# Side-chain recognition between a minibinder and a DUF2989 domain-containing protein

The surface covered by this binder was a largely helical face of a DUF2989 domain-containing protein from Gammaproteobacteria, where aliphatic and aromatic side chains lay among glutamines and glutamates. The binder was a 63-residue miniprotein. All structures and binding outcomes described here were computed, not measured.

Target sequence: QERIVAELKQSNSPQALYCLWSQIGDHAARRAFLQLEGKPELETAEMQYALATFYTDRDKPKTIELLHKTLELSNGQPVNIEILKALASNYHALHDKEHAYLWAMIGKEFGVSVASTTEMKRLYGFSQEKFAALDDTASTIAKTIRNGSYTKTTLPKPNEG

Starting binder sequence: MKIMTPEEAEKMREKLREWAKKEGYPPEAVEEALDELFENFPNLPINLGLPFFQELLKIILKR

Predicted structure:
Amino acid sequence: QERIVAELKQSNSPQALYCLWSQIGDHAARRAFLQLEGKPELETAEMQYALATFYTDRDKPKTIELLHKTLELSNGQPVNIEILKALASNYHALHDKEHAYLWAMIGKEFGVSVASTTEMKRLYGFSQEKFAALDDTASTIAKTIRNGSYTKTTLPKPNEG
Amino acid sequence: MKIMTPEEAEKMREKLREWAKKEGYPPEAVEEALDELFENFPNLPINLGLPFFQELLKIILKR
Repeated sequence: QERIVAELKQSNSPQALYCLWSQIGDHAARRAFLQLEGKPELETAEMQYALATFYTDRDKPKTIELLHKTLELSNGQPVNIEILKALASNYHALHDKEHAYLWAMIGKEFGVSVASTTEMKRLYGFSQEKFAALDDTASTIAKTIRNGSYTKTTLPKPNEG
Repeated sequence: MKIMTPEEAEKMREKLREWAKKEGYPPEAVEEALDELFENFPNLPINLGLPFFQELLKIILKR
């Protein structure tokens, strides 16, 4: 163990810093990793996802931001469905029912299990028209994710209702 | 955070082994590095993906 830790400490790679921080509790590695936030070294899907795991219990809006960025950087490669589940879960935790439902339905397009139509009606309580609109939006967004063109700007803005 | 199942860990090890072979790393060194990585850090999230684990293995193999 000491040998592998010493080798990781000699590396400046963000993967080594994250490993040292998350698995060993190395405070210097944590500081160094977080200082890379916003720099090119972390501008990969895997590193943005690693950042999201740090913020999950600390800052839900930040977690959501990082998960969107992870998805944008995934570039049409086989989608990591855990990102889709995490988005739905974080929006749900913030009581953003529209986005929670939307991302649940996007996840369904990729094989994520969802509650029955009856349970969804009970849980979210939207009008029939709102459900239909969100379902259509989910289908459109799923297509952008599949073809590598997803950006956060394709999301509907929250509105009343 | 998702903890690897033994099945997921074995699948990741096989992917890493195959990748390391293509990169030209000696098989004996690869097996030692894989053992060291997974024995010392069994709680690393599998969801970080193959490129994350590839970079760690490169560091351990140090070529």

In the starting model, the binder's third helix lay against target Ile4, Leu8, Ser11, Gln15, Tyr18, Cys19 and Met47. The loop preceding that helix ran from target Gln23 and Ile24 across to Tyr49 and Glu82. Each step made one change to the parent sequence, meaning the best design up to that point, and was judged against it.

## P51A

The P51A variant looked like a much worse binder than the parent sequence in the prediction. Binder Pro51, in the third helix, had only grazed target Glu46, and the alanine variant could not be placed on the target reliably. So slight a contact did not explain the loss. Proline restricts the backbone, and it may have helped shape the junction between loop and helix.

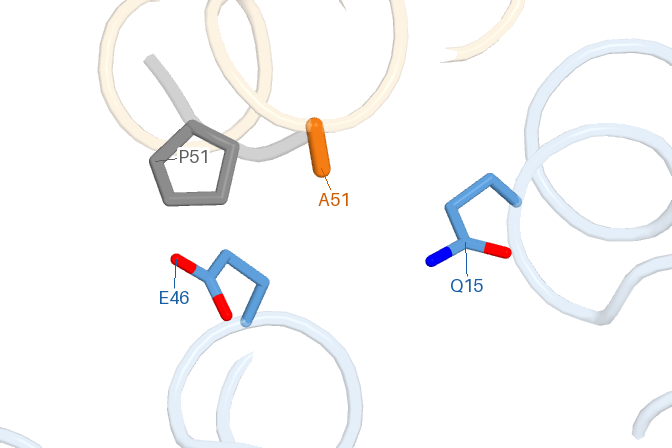
The P51A change near target Gln15 and Glu46, with the old side chain in gray, the new one in orange and target residues in blue. Only one of the repeated predictions is pictured each time, with dashes for its possible hydrogen bonds; some don't hold up in repeat predictions, and the text doesn't count them.

## P51M

Versus the parent sequence, P51M was predicted to bind worse. Methionine offered more nonpolar surface than alanine, yet the position of the binder was again uncertain. The failure of both a short and a long replacement suggested that proline mattered for its backbone geometry, and Pro51 stayed.

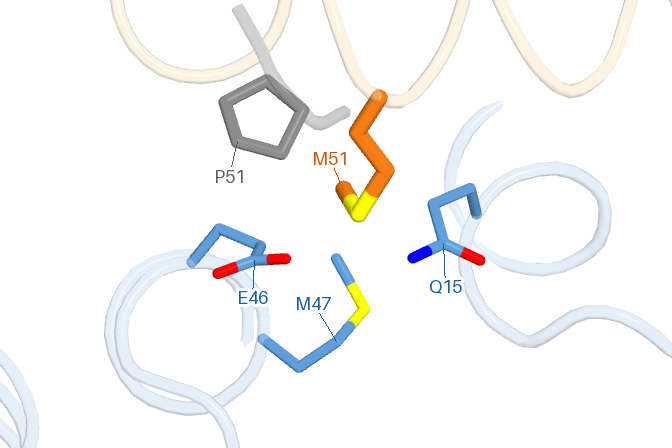
The P51M variant, laid onto the parent's pose, near target Gln15, Glu46 and Met47.

## N47L

With N47L, the binder was expected to grip the target better. Asn47, in the binder's loop, had rested against target Tyr49 and Glu82. Leucine kept Tyr49 and exchanged Glu82 for Asn80 and Ile83, so a nonpolar side chain probably suited the tyrosine ring and isoleucine better than an amide did. Elsewhere, binder Glu36 formed a salt bridge with target Arg3, and binder Leu48 met target Glu46. This variant became the parent sequence.

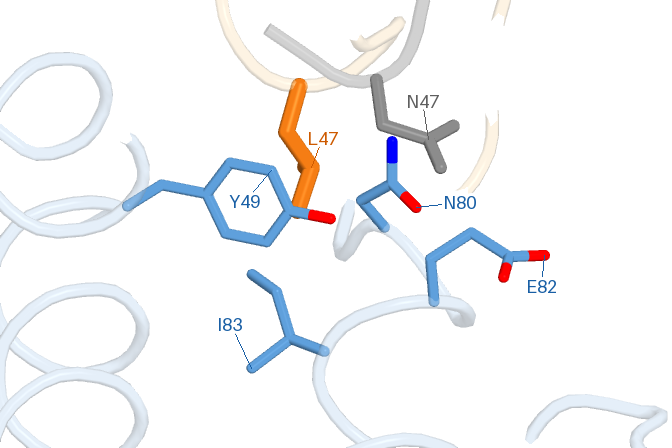
The N47L change among target Tyr49, Asn80, Glu82 and Ile83.

## P45N

Our calculations indicated that P45N disfavored complex formation. Pro45, in the same loop, had brushed target Tyr18 and Tyr49, whereas asparagine retained only a faint contact with Tyr49. Binder Met1 also lost its hold on target Tyr49 and Thr53. A more flexible, polar residue may have unsettled the loop and its surroundings, and the proline was kept.

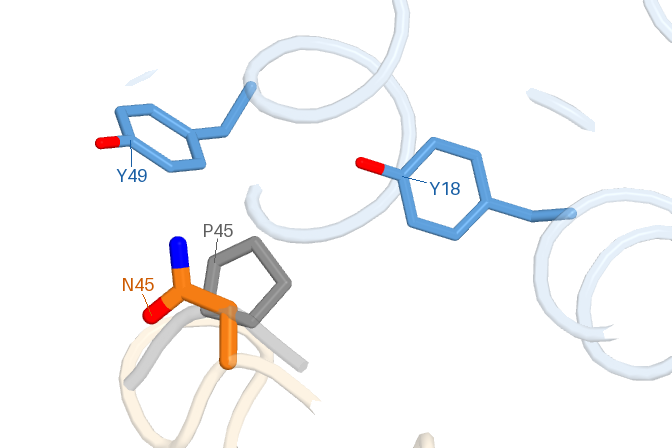
The P45N change beside target Tyr18 and Tyr49.

## K62N

K62N weakened the predicted affinity. Lys62, near the binder's C terminus, had formed a salt bridge with target Glu7, while the shorter, uncharged asparagine found no lasting partner. Binder Arg63 came against Glu7 but also approached the like charge of target Arg3. Losing a favorable charge pair and acquiring an unfavorable one plausibly accounted for the result, and Lys62 remained.

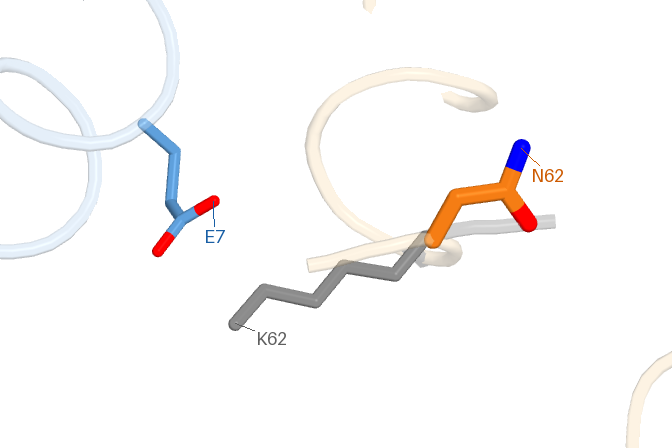
The K62N change opposite target Glu7.

## F52M

The F52M variant was modelled as a poorer binder than the parent sequence. From the binder's third helix, Phe52 had contacted target Gln15, Tyr18 and Met47. Methionine kept Gln15 and reached Cys19 but gave up the other partners, and binder Leu47 lost target Asn80 and Ile83. A flexible chain apparently filled this space less well than a broad ring, so the change was discarded.

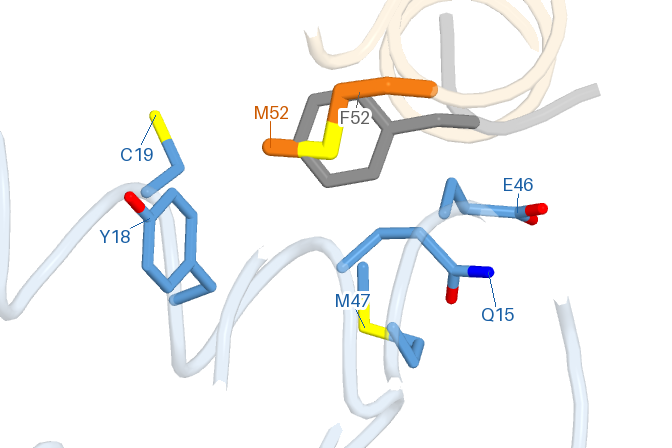
The F52M change among target Gln15, Tyr18, Cys19, Glu46 and Met47.

## L48F

Compared with the parent sequence, L48F was predicted to bind far better. Leucine and phenylalanine at this loop position had the same partners, target Tyr18 and Glu46, but the ring probably covered them more fully. Its neighbors adjusted too: binder Leu47 reached Glu46, and the backbone of binder Gly49 formed a hydrogen bond to that glutamate, although binder Phe52 lost Tyr18. The N47L/L48F design became the parent sequence.

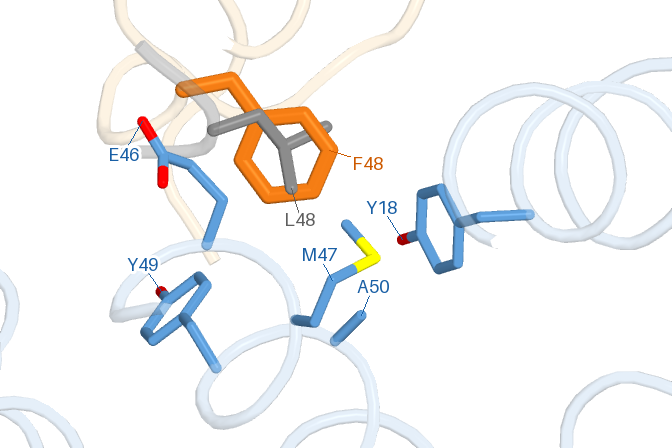
The L48F change among target Tyr18, Glu46, Met47, Tyr49 and Ala50.

## L56F

With L56F, the modelled grip on the target was much weaker. Leu56, in the binder's third helix, had nestled against target Gln15, Ala16 and Cys19. Phenylalanine kept Cys19 but otherwise turned to Ile4 and Leu8, and binder Leu44 came away from target Tyr18 and Cys19. The ring seemed too bulky for the leucine's site, and the change was not adopted.

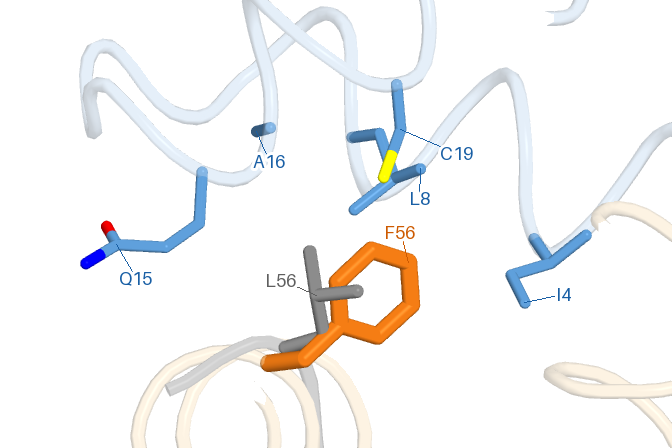
The L56F change among target Ile4, Leu8, Gln15, Ala16 and Cys19.

## L56Y

The calculations indicated that L56Y strongly disfavored complex formation. Tyrosine gave up the leucine's contacts with target Gln15, Ala16 and Cys19 and only skimmed Ile4 and Leu8. Binder Asn40 gained a hydrogen bond to the backbone of target Gln1, but the backbone hydrogen bond between binder Asn43 and target Gln23 disappeared. Again an aromatic ring appeared to fit poorly, and Leu56 stayed.

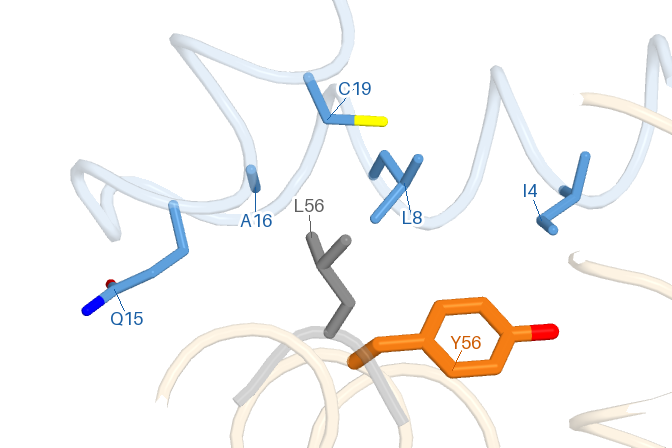
The L56Y change among target Ile4, Leu8, Gln15, Ala16 and Cys19.

## F41Y

F41Y sharply reduced the expected affinity. Phe41, just after the binder's second helix, had sat among target Leu8, Cys19, Gln23 and Ile24. Tyrosine traded Leu8 for Ile4, and the hydrogen bond from binder Asn43 to target Gln23 was lost. The added hydroxyl was probably hard to accommodate in these mostly nonpolar surroundings, since burying such a group without a partner is costly. Phe41 was retained.

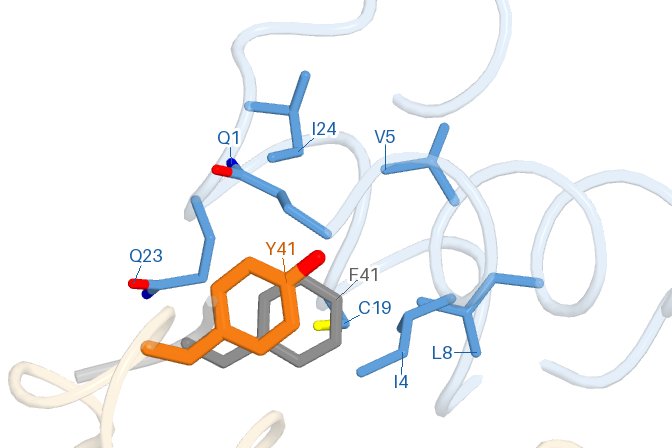
The F41Y change among target Gln1, Ile4, Val5, Leu8, Cys19, Gln23 and Ile24.

## F48I

The F48I variant looked like a worse binder than the parent sequence in the model. Where phenylalanine had pressed against target Tyr18 and Glu46, isoleucine made only glancing contact, although binder Phe52 regained Tyr18. With leucine and isoleucine both inferior, the site appeared to need the reach and flat face of the ring, and Phe48 stayed.

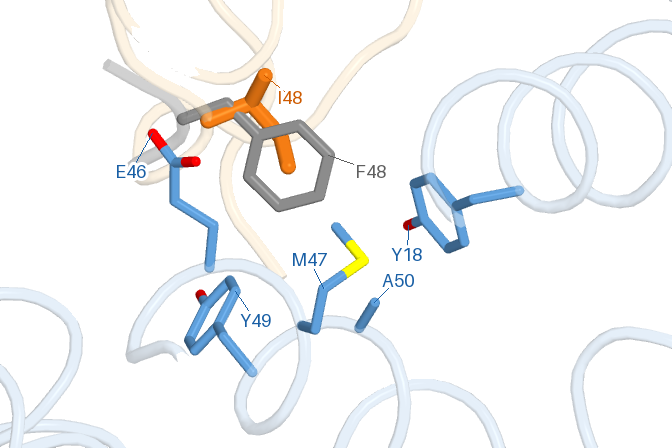
The F48I change among target Tyr18, Glu46, Met47, Tyr49 and Ala50.

## G49Q

Versus the parent sequence, G49Q was predicted to bind about equally well. Binder residue 49 engaged target Glu46 through a backbone hydrogen bond, which glutamine preserved without adding a contact of its own. This likely explained why the side chain mattered little. With no clear gain, the glycine was kept.

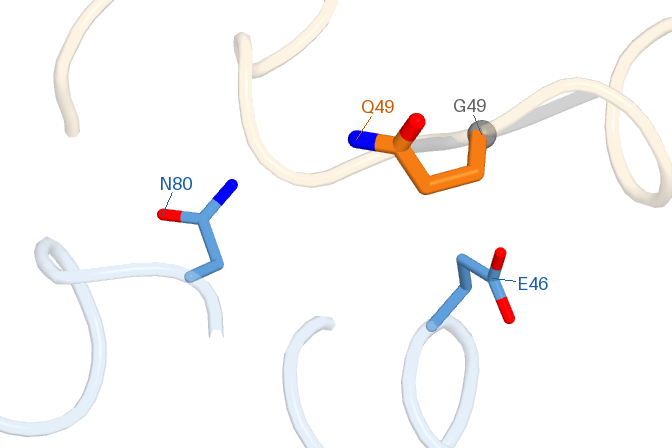
The G49Q change near target Glu46 and Asn80.

## L56I

With L56I, the binder was expected to hold the target less well. Isoleucine preserved the contacts with target Gln15 and Cys19 but exchanged Ala16 for Leu8. Because it matches leucine in size and branches nearer the backbone, the loss suggested that shape mattered here as well as bulk. The penalty was milder than for the aromatic replacements, but Leu56 remained.

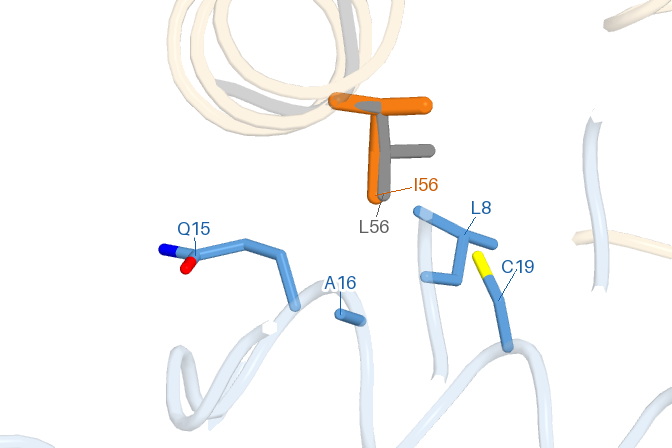
The L56I change among target Leu8, Gln15, Ala16 and Cys19.

## L47Q

Our calculations indicated that L47Q was strongly unfavorable to complex formation. Binder Leu47 had touched target Glu46, Tyr49, Asn80 and Ile83, and glutamine held only Tyr49 and Asn80. Binder Leu44 also withdrew from target Tyr18 and Cys19. Like the original asparagine, this amide missed Ile83, supporting the inference that the site preferred a nonpolar occupant. The change was dropped.

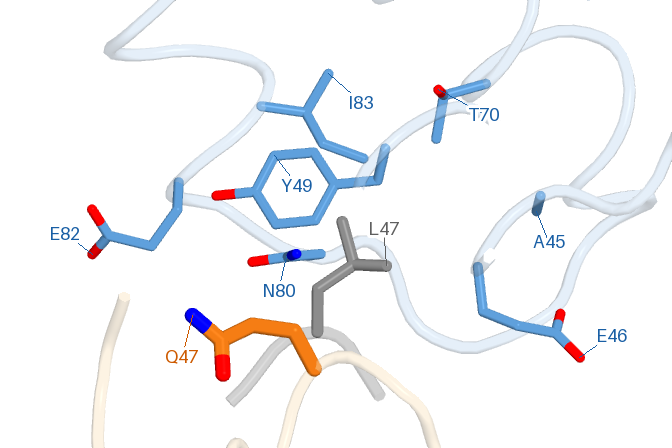
The L47Q change among target Ala45, Glu46, Tyr49, Thr70, Asn80, Glu82 and Ile83.

## L47F

L47F improved the predicted affinity. Phenylalanine kept all of the leucine's partners and extended to target Ala45 and Thr70, apparently occupying space the smaller residue had left empty. Binder Phe48 also reached target Ala50, binder Met1 met target Ala52, and the backbone of binder Phe52 gained a hydrogen bond to target Glu46. This variant, with phenylalanine at both 47 and 48, became the parent sequence.

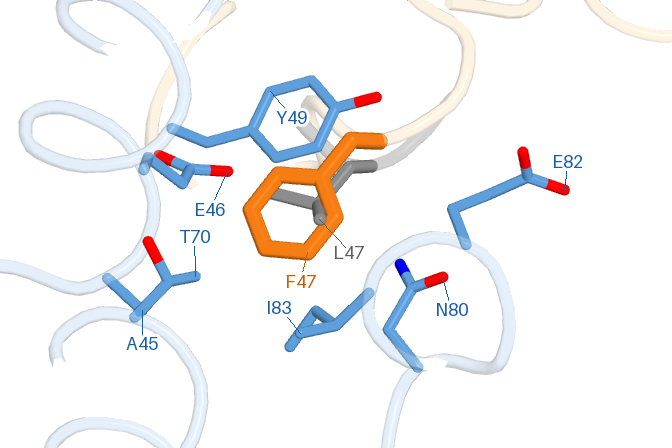
The L47F change among target Ala45, Glu46, Tyr49, Thr70, Asn80, Glu82 and Ile83.

## F47W

The F47W variant was modelled as a far poorer binder than the parent sequence. Tryptophan still touched target Glu46, Tyr49 and Asn80 but lost Ala45, Thr70 and Ile83, while binder Met1 came off target Ala52 and Thr53. The double ring was probably too large to settle where phenylalanine had, and Phe47 was kept.

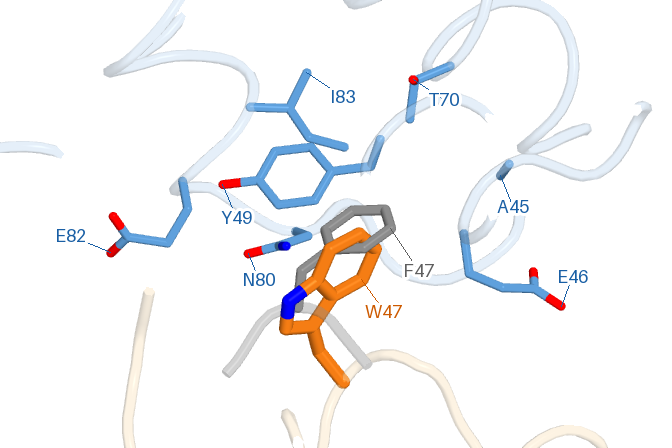
The F47W change among target Ala45, Glu46, Tyr49, Thr70, Asn80, Glu82 and Ile83.

## The resulting design

The best design overall carried N47F/L48F, the first change having been reached by way of leucine. It was predicted to bind far better than the starting sequence, and its interface was modelled with confidence.

Final binder sequence: MKIMTPEEAEKMREKLREWAKKEGYPPEAVEEALDELFENFPNLPIFFGLPFFQELLKIILKR

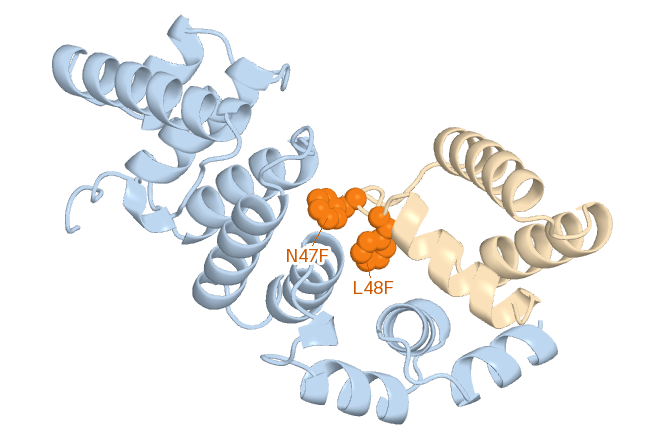
The whole final complex, with the target in pale blue, the binder in pale orange and the side chains changed from the start as orange spheres.

## What this target wants from a binder

The predictions favored nonpolar side chains closely matched to each site. In the binder's loop, phenylalanine was preferred at position 47, between target Ala45, Tyr49, Thr70 and Ile83; at 48, against Tyr18, Glu46 and Ala50; and at 41, among Leu8, Cys19, Gln23 and Ile24. In the third helix, the models favored phenylalanine at 52, beside target Gln15 and Met47, and leucine at 56, against Gln15, Ala16 and Cys19.

Around these anchors, the calculations supported keeping binder Pro45 and Pro51, probably for backbone shape, and Lys62 as a positive partner for target Glu7. The binder's backbone supplied hydrogen bonds to target Gln23 and Glu46, and position 49 accepted either glycine or glutamine.

The predictions argued against amides or tryptophan at 47, a ring hydroxyl at 41, the non-aromatic replacements tried at 48 and 52, and aromatic rings or isoleucine at 56. Added bulk was favored only where the target appeared to have room for it.